# Shaping a minibinder for the endoribonuclease YbeY

The target was endoribonuclease YbeY from an unclassified member of the Enterobacteriaceae.

Target sequence: MQKIILHYYSYHKCDAFIPVKSILYHWLDIILPYLIKKSIEITICIVNQKYIKMLNYKFLKINKTTNVLSFPSKIHKNKRLFLGEIILCPDIIYEETIQYHKKIIEHYAHLIVHSILHLFTFDHDNEYNANIMENQEIDLLHILGYQNPYKK

Starting binder: MKEFTKEEVAKMTKEELEAEIDELLDNEDYEGVMKFAEEIFEGNPEFLNSEEMKSARELFKILIKAFKNGTLTDSMKARLMILLIILLAAFENQ

In silico complex, binder last:
């Protein structure tokens, strides 16, 4: 049976919805078996706009806030793969739900699925067709019980 | 390169920690980052008892090993920055 170790850290206090560890773990527990059979370890951090902008600039040279960043890792533990880190900014994610008329839970699920697929793409150094990735996102979100995020 | 004792780190305010973290990251002083994180972990054992901080310490040990072996990647450098932000959050919430 695949084992999933989720490291969850929150350095952010706000009134906006922030997904708790159990929700994030639930999504990972459902979707990861479709992507890999090996046990995995992953970190999800909740940060404010200051710190996600700092990370975006220092490592991607983009001097802007963003909704999510992902950092793939090449660290291998004994029988586990450390997949990497996903960094979420609740304030920006909330603003996007207003701008795009999305439900907050579904939007977080989409961002998590998107980030997971990107972490796997970096691990393989494969070119990835955006259309193929969107189809995988739609499939995984349907498995979670959520609608196609690209539908109008 | 500025070095800190456990006692000095334990006395820092949030603003002092943020300023030091910002300076270390701006200078890309990853040796300084690891020394600073180690002093925080060693100087503040009470908050290290949480499951969140135990997990952060395990990640830090992996990153120290990668640094010593010369295998620290850009994603691992980002993890060091994330680790410092996590330590600041833990210290602030003391």
């Amino acid at each position: 049976m695949q084992k999933i170790i989720l490291h969850y850290y929150s350095y952010h206090k706000c009134d906006a919805f922030i997904p708790v560890k159990s929700i994030l773990y639930h999504w990972l527990d459902i979707i990861l078996p479709y992507l890999i059979k090996k046990s995995i370890e992953i970190t999800i951090c909740i940060v404010n706009q200051k710190y996600i902008k700092m990370l975006n600039y220092k490592f991607l040279k983009i001097n802007k806030t963003t909704n999510v960043l992902s950092f793939p890792s090449k660290i291998h533990k004994n029988k586990r793969l450390f997949l990497g880190e996903i960094i979420l900014c609740p304030d920006i994610i909330y603003e996007e739900t207003i701008q795009y008329h999305k439900k907050i839970i579904e939007h977080y699920a989409h961002l998590i699925v998107h980030s997971i697929l990107h972490l796997f793409t970096f691990d393989h150094d494969n070119e990835y067709n955006a259309n193929i990735m969107e189809n995988q996102e739609i499939d995984l979100l349907h498995i979670l019980g959520y609608q196609n995020p690209y539908k109008k | 390169m500025k070095e800190f004792t456990k006692e000095e780190v334990a006395k820092m305010t949030k603003e002092e920690l943020e300023a030091e973290i910002d300076e270390l990251l701006d200078n890309e002083d990853y040796e300084g980052v690891m020394k600073f994180a180690e002093e925080i972990f060693e100087g503040n054992p009470e908050f290290l008892n949480s499951e969140e901080m135990k997990s952060a310490r395990e990640l830090f040990k992996i990153l120290i090993k990668a640094f010593k072996n010369g295998t620290l990647t850009d994603s691992m450098k980002a993890r060091l920055m994330i680790l410092l932000i996590i330590l600041l959050a833990a210290f602030e919430n003391q």

Nothing here was measured in a lab: all structures and effects on binding are computational predictions.

## Around the target's Ile75 and Glu85

The first step changed the binder's Ile62 to Met, which was predicted to make little difference. Both side chains rested against the target's Ile75, so one hydrophobic residue seems to have stood in for another. A few contacts elsewhere dropped away without evident cost, and the starting design remained the current lead.

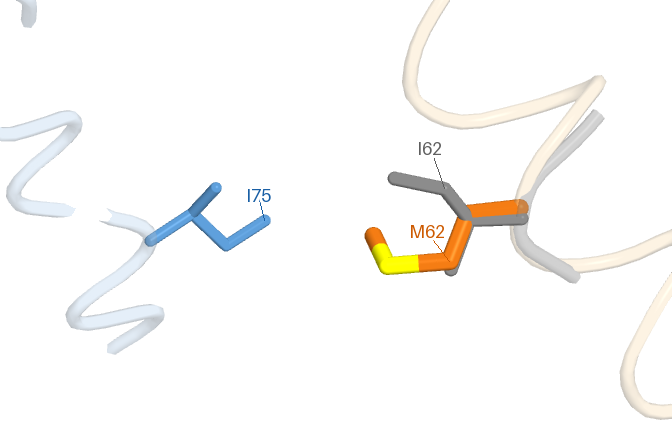
Ile62 to Met beside the target's Ile75, with the old binder overlaid on the new pose; in the close-ups, old side chains are gray, new ones orange and target residues blue. These views use one predicted model apiece and draw its polar contacts as dashes; a bond that most other predictions lack is treated as absent in the text.

With Arg79 to Lys, in the binder's sixth helix, the modelled interface improved. Arginine had lain against the target's Phe82 and Glu85, forming a salt bridge with the latter. Lysine kept that bridge and left Phe82, settling against Ser73 and hydrogen bonding to it and to the backbone of Phe71. Its compact charged tip may have fitted this cluster of oxygen atoms better than arginine's broad, flat one. Lys79 was carried forward.

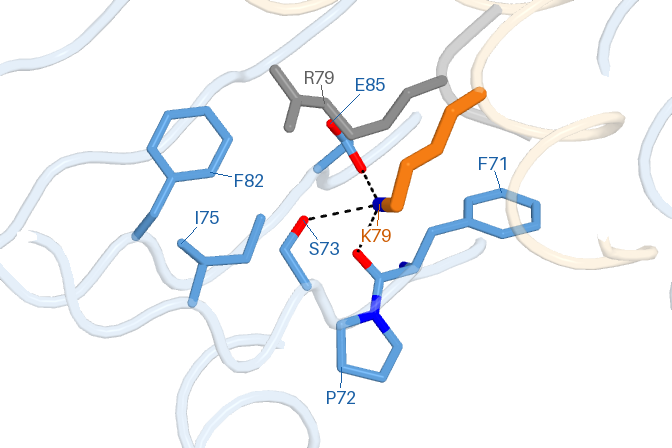
Arg79 to Lys among the target's Phe71, Pro72, Ser73, Phe82 and Glu85.

## Along the target's helix and the neighboring tyrosines

Changing Leu25 to Gln in the binder's second helix left the design far less likely to bind, by the model. Leucine had nestled against the target's Met54, whereas the glutamine variant could not be placed on the target with confidence. A polar amide was probably a poor replacement in that greasy contact. Leu25 stayed.

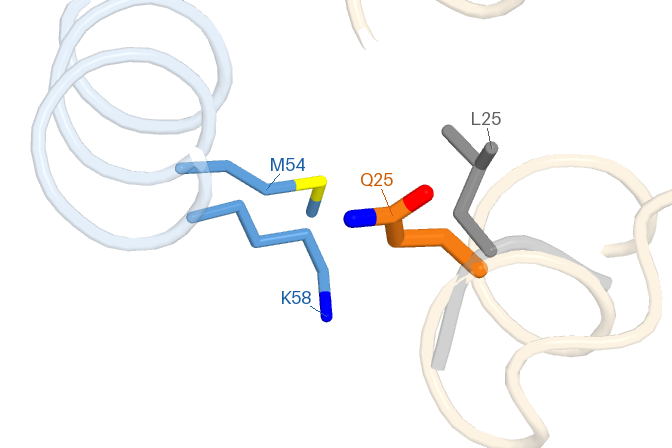
Leu25 to Gln near the target's Met54 and Lys58, with the variant overlaid on the earlier design's pose.

The next step combined Lys77 to Val, Ile86 to Tyr and Ala89 to Tyr, and came out far behind in the prediction. In the current lead, these residues of the sixth helix all touched the target: Lys77 at Phe59, Ile86 at Tyr9 and Cys45, and Ala89 at Tyr9 and Tyr11. The variant had no reliable binding arrangement and was dropped. Two new rings a helical turn apart may have crowded the surface, but no single substitution could be blamed.

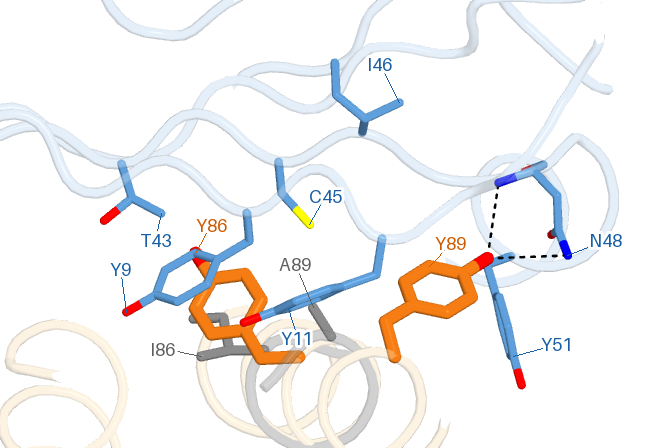
Ile86 to Tyr and Ala89 to Tyr near the target's Tyr9, Tyr11, Cys45 and Tyr51.

Ala78 to Pro, also in the sixth helix, was predicted to destabilize the complex severely. Proline still met the target's Phe59 and Phe71, as alanine had, but the binder shifted. Its Glu18 lost hold of the target's Tyr11, and its Asp22 switched from Lys50 to Lys58, which also paired with the binder's Asp26. Proline can strain a helix, though in this design the loss may have owed more to the shift than to the local contact. The substitution was set aside.

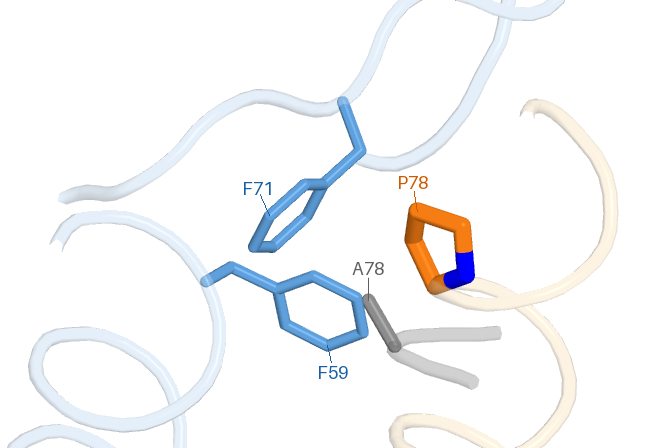
Ala78 to Pro against the target's Phe59 and Phe71.

Replacing the binder's loop residue Glu28 with Trp was predicted to be harmful. Glutamate had formed a salt bridge with the target's Lys58, while tryptophan lay across Lys58 and Phe59. The binder gained some contacts elsewhere but lost the hydrogen bond from its Glu18 to the target's Tyr51. The added aromatic surface apparently did not repay the lost polar interactions, so Glu28 was retained.

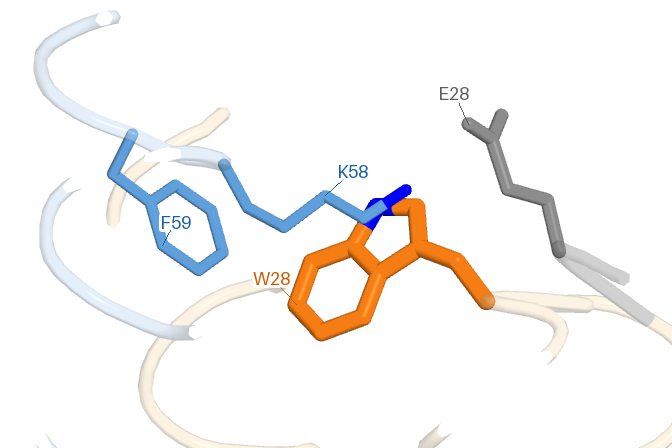
Glu28 to Trp beside the target's Lys58 and Phe59.

Leu25 to Val, Lys79 to Leu and Ile86 to Met were made together, and the modelled interface deteriorated sharply. No dependable pose emerged. Valine might have been too short to reach the target's Met54, and methionine might have fitted differently against Tyr9 and Cys45. Leucine could supply neither Lys79's salt bridge to the target's Glu85 nor its side-chain hydrogen bonds. Any of these could have contributed, and none was kept.

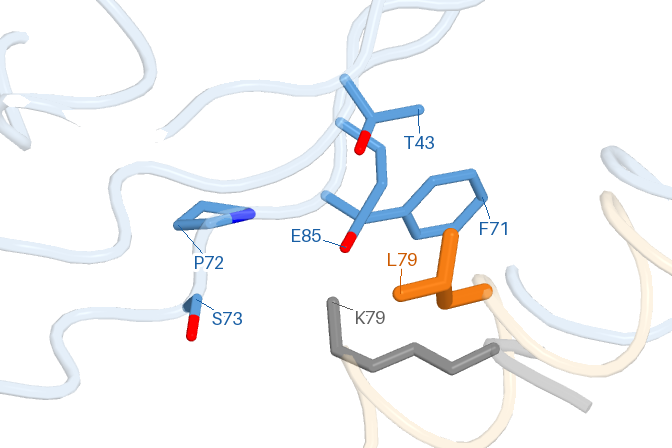
Lys79 to Leu near the target's Phe71, Pro72, Ser73 and Glu85.

After Glu18 to Leu, in the second helix, the binder came out a long way behind in the prediction. Glutamate had tied together the target's Tyr11, Tyr51 and Lys50, hydrogen bonding to the tyrosines and pairing with the lysine's charge. A hydrocarbon side chain can do neither, which plausibly explains why the model could no longer position the binder with confidence. The current lead kept Glu18.

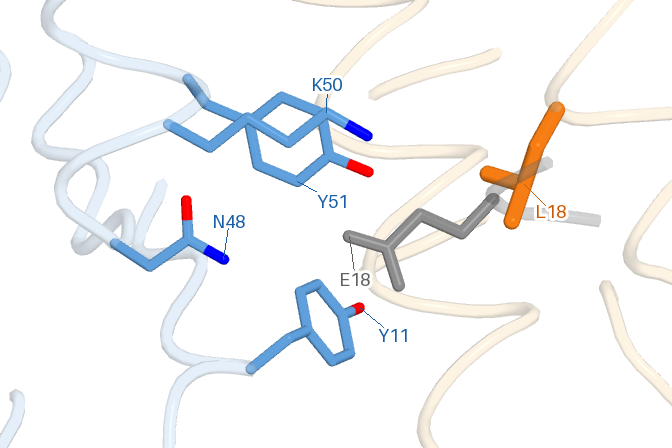
Glu18 to Leu near the target's Tyr11, Lys50 and Tyr51.

## Across the target's strands

In the binder's fifth helix, Met53 to Gln was predicted to destabilize the complex. Methionine had only grazed the target's Tyr9, and glutamine made no consistent contact, so the direct loss explained little. The binder shifted, however: its Glu18 left the target's Tyr11, its Asp22 moved from Lys50 to Lys58, and its Lys14 came near the like-charged Lys50. Methionine may have helped hold the binder's own shape, and it stayed.

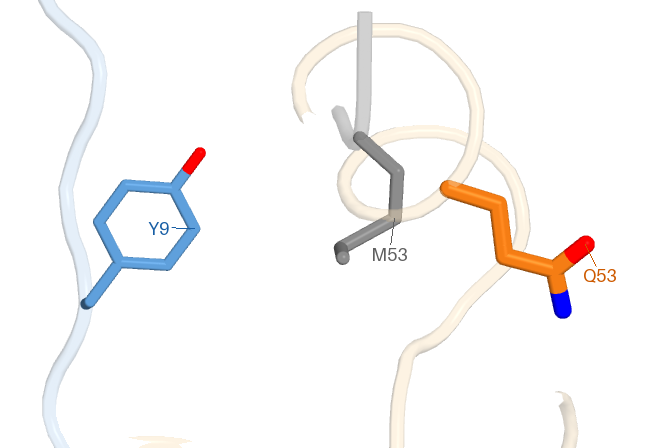
Met53 to Gln near the target's Tyr9.

Ser55 to His, in the same helix, came out ahead in the prediction. Serine had touched the target's His7. Histidine preserved that contact, reached Phe82 and hydrogen bonded to Thr43. A ring that can both pack and hydrogen bond seems well suited to this mixed aromatic and polar patch. His55 became part of the current lead.

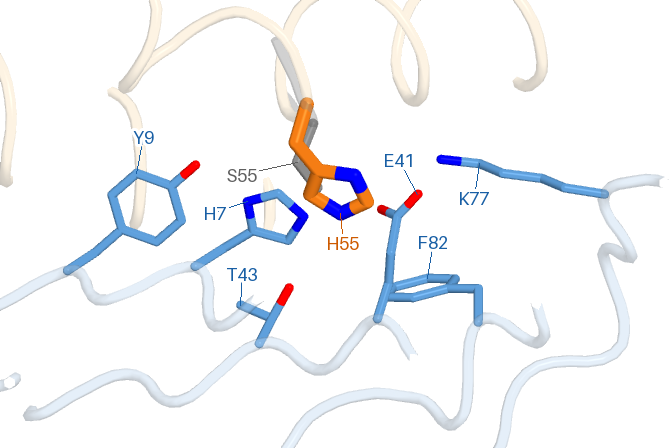
Ser55 to His among the target's His7, Thr43 and Phe82.

Swapping the binder's Lys79 for Gln made it less likely to bind, by the model. Lysine had paired with the target's Glu85 and hydrogen bonded to the backbone of Phe71 and Pro72. Glutamine hydrogen bonded to Ser73 and Glu85 but, being neutral, formed no salt bridge. Farther off, the binder's Glu18 again lost the target's Tyr11, and its Asp22 traded Lys50 for Lys58. The result suggested that charge mattered here as well as hydrogen bonding, and Lys79 remained.

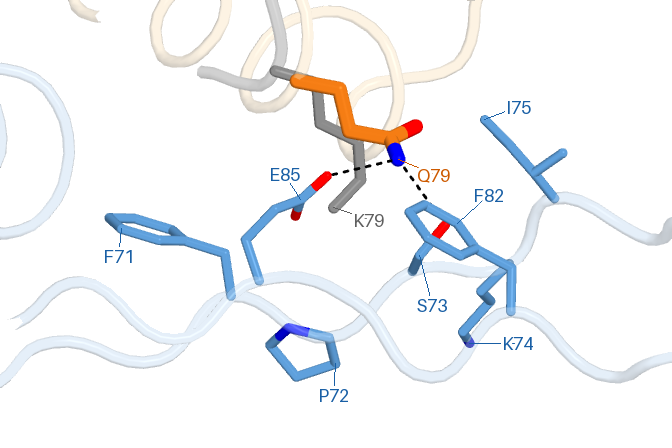
Lys79 to Gln among the target's Phe71, Pro72, Ser73 and Glu85.

## Between the target's helix and Tyr9

The modelled interface deteriorated when the binder's Asp22 was changed to Ile. Aspartate, in the second helix, had formed a salt bridge with the target's Lys50, and isoleucine leaned on Met54 instead. As at position 28, a hydrophobic contact appeared to be a poor trade for a charge pair. The substitution was not adopted.

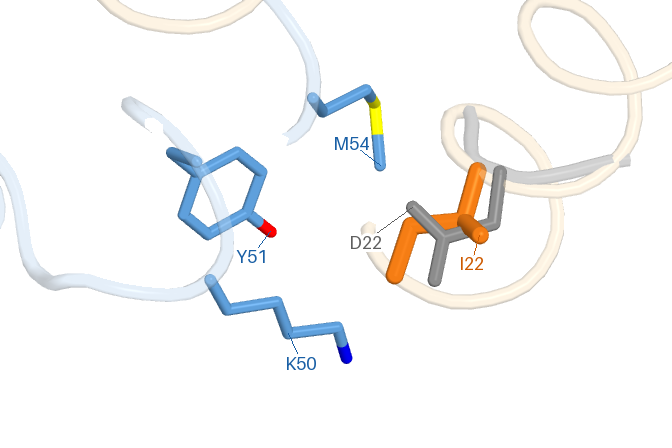
Asp22 to Ile near the target's Lys50, Tyr51 and Met54.

Ala56 to Gln, in the fifth helix, was predicted to stabilize the complex. Alanine had scarcely reached the target's Tyr9, while the longer glutamine packed against it. Covering more of the tyrosine probably helped, even though the binder's Glu18 stopped packing against the target's Tyr11. Gln56 was carried forward.

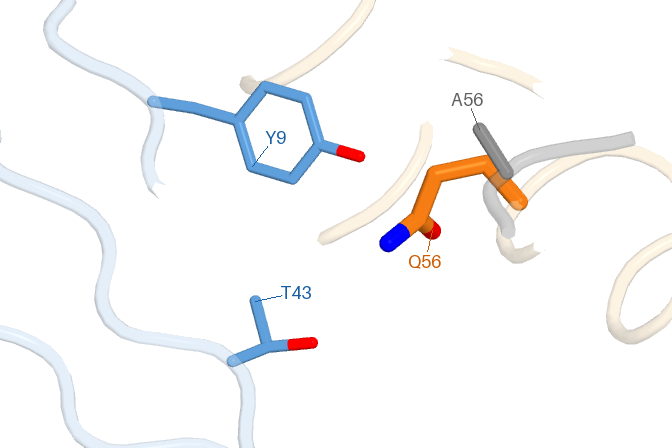
Ala56 to Gln beside the target's Tyr9 and Thr43.

Ala78 to Pro was tried again, now in a binder carrying His55 and Gln56, and was predicted to be harmless, though no real gain. Proline again kept alanine's contacts with the target's Phe59 and Phe71. This time the binder held its position, with its Glu18 now against the target's Tyr51 and its Leu59 against Phe82. The newer residues may have steadied the pose, but the local contacts did not explain the contrast with the earlier attempt. The current lead retained Ala78.

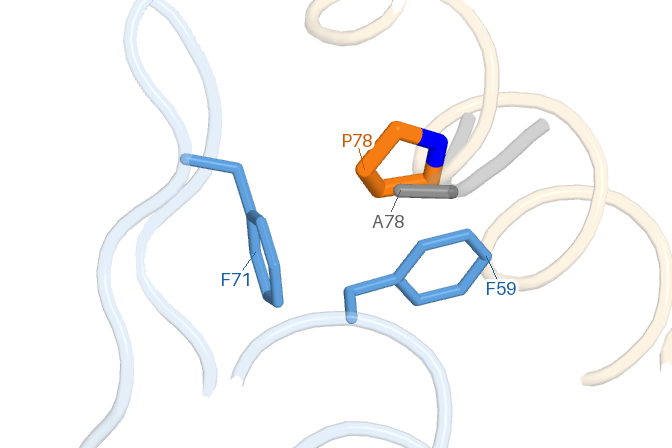
Ala78 to Pro beside the target's Phe59 and Phe71, in the binder carrying His55 and Gln56.

Near the end of the sixth helix, Ala89 to Ile was predicted to be helpful. Alanine had touched the target's Tyr11 in the current lead, and isoleucine spanned both Tyr9 and Tyr11. The binder's Asp26 also gained a backbone hydrogen bond with the target's Lys58, while its Gln56 and Met81 lost their packing against Tyr9 and Leu55, respectively. A medium-sized hydrophobic side chain may have filled space where tyrosine was too bulky, although tyrosine was never tried alone. Ile89 was kept.

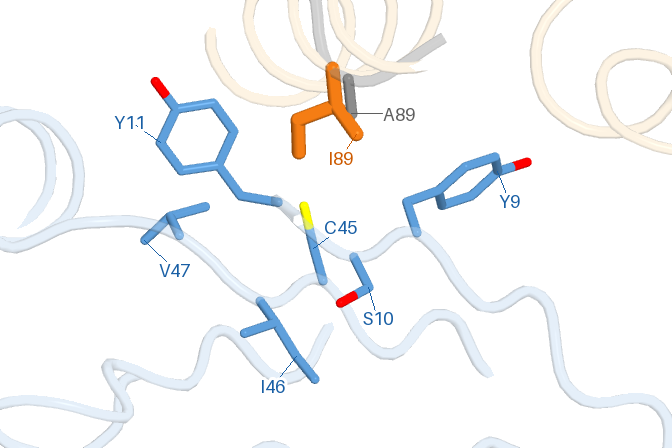
Ala89 to Ile beside the target's Tyr9, Ser10 and Tyr11.

With Ile21 to Val, Val33 to Ile and Phe91 to Leu together, the binder became more likely to bind, by the model. None of the original residues had consistently touched the target, and among the new ones only Val21 brushed Tyr51. The binder's Asp22 now packed against that tyrosine, while its Glu18 lost a hydrogen bond to it. These contacts hardly accounted for the gain. The binder's interior may have repacked, but credit could not go to any one substitution, and all three were carried forward.

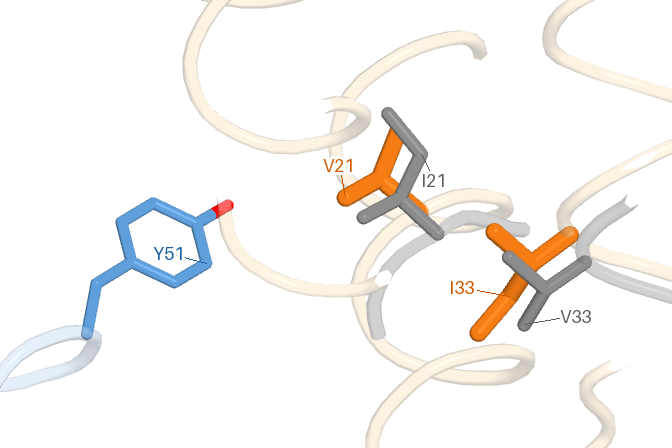
Ile21 to Val and Val33 to Ile, shown with the target's Tyr51.

## The whole interface

The best design combined Val21, Ile33, His55, Gln56, Lys79, Ile89 and Leu91. It came out far ahead of the starting binder in the prediction, with a confidently modelled interface.

Final binder: MKEFTKEEVAKMTKEELEAEVDELLDNEDYEGIMKFAEEIFEGNPEFLNSEEMKHQRELFKILIKAFKNGTLTDSMKAKLMILLIILLIALENQ

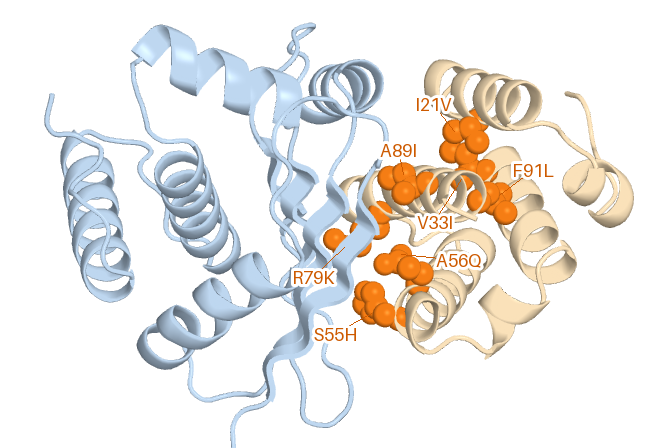
The final complex, with the target in pale blue, the binder in pale orange and side chains that differ from the start as orange spheres.

## What YbeY wants from a binder

The predictions favor a largely hydrophobic helix at the center. In the final model, the binder's Ala78, Met81, Ile82, Ile85 and Leu88 covered the target's Tyr51, Leu55, Phe59, Phe71 and Ile87, though most of those binder positions were never varied. Ile86 and Ile89 extended the surface to the target's Tyr9 and Tyr11. Alongside, binder position 25 favored leucine against the target's Met54.

Around that center, the predictions favor complementary charges: acidic binder residues at 18 and 22 for the target's Lys50, another at 28 for Lys58, and lysine at 79 for Glu85 and the nearby backbone. On the target's strands, they favor longer reach from the binder, with histidine at 55 for His7 and Phe82, and glutamine at 56 for Tyr9.

By the model, the changes to avoid are replacing those charges with neutral or hydrophobic side chains, and putting glutamine in place of the binder's Leu25 or Met53. Bulky rings at both 86 and 89 remain suspect, and proline at 78 was neutral at best and very costly at worst.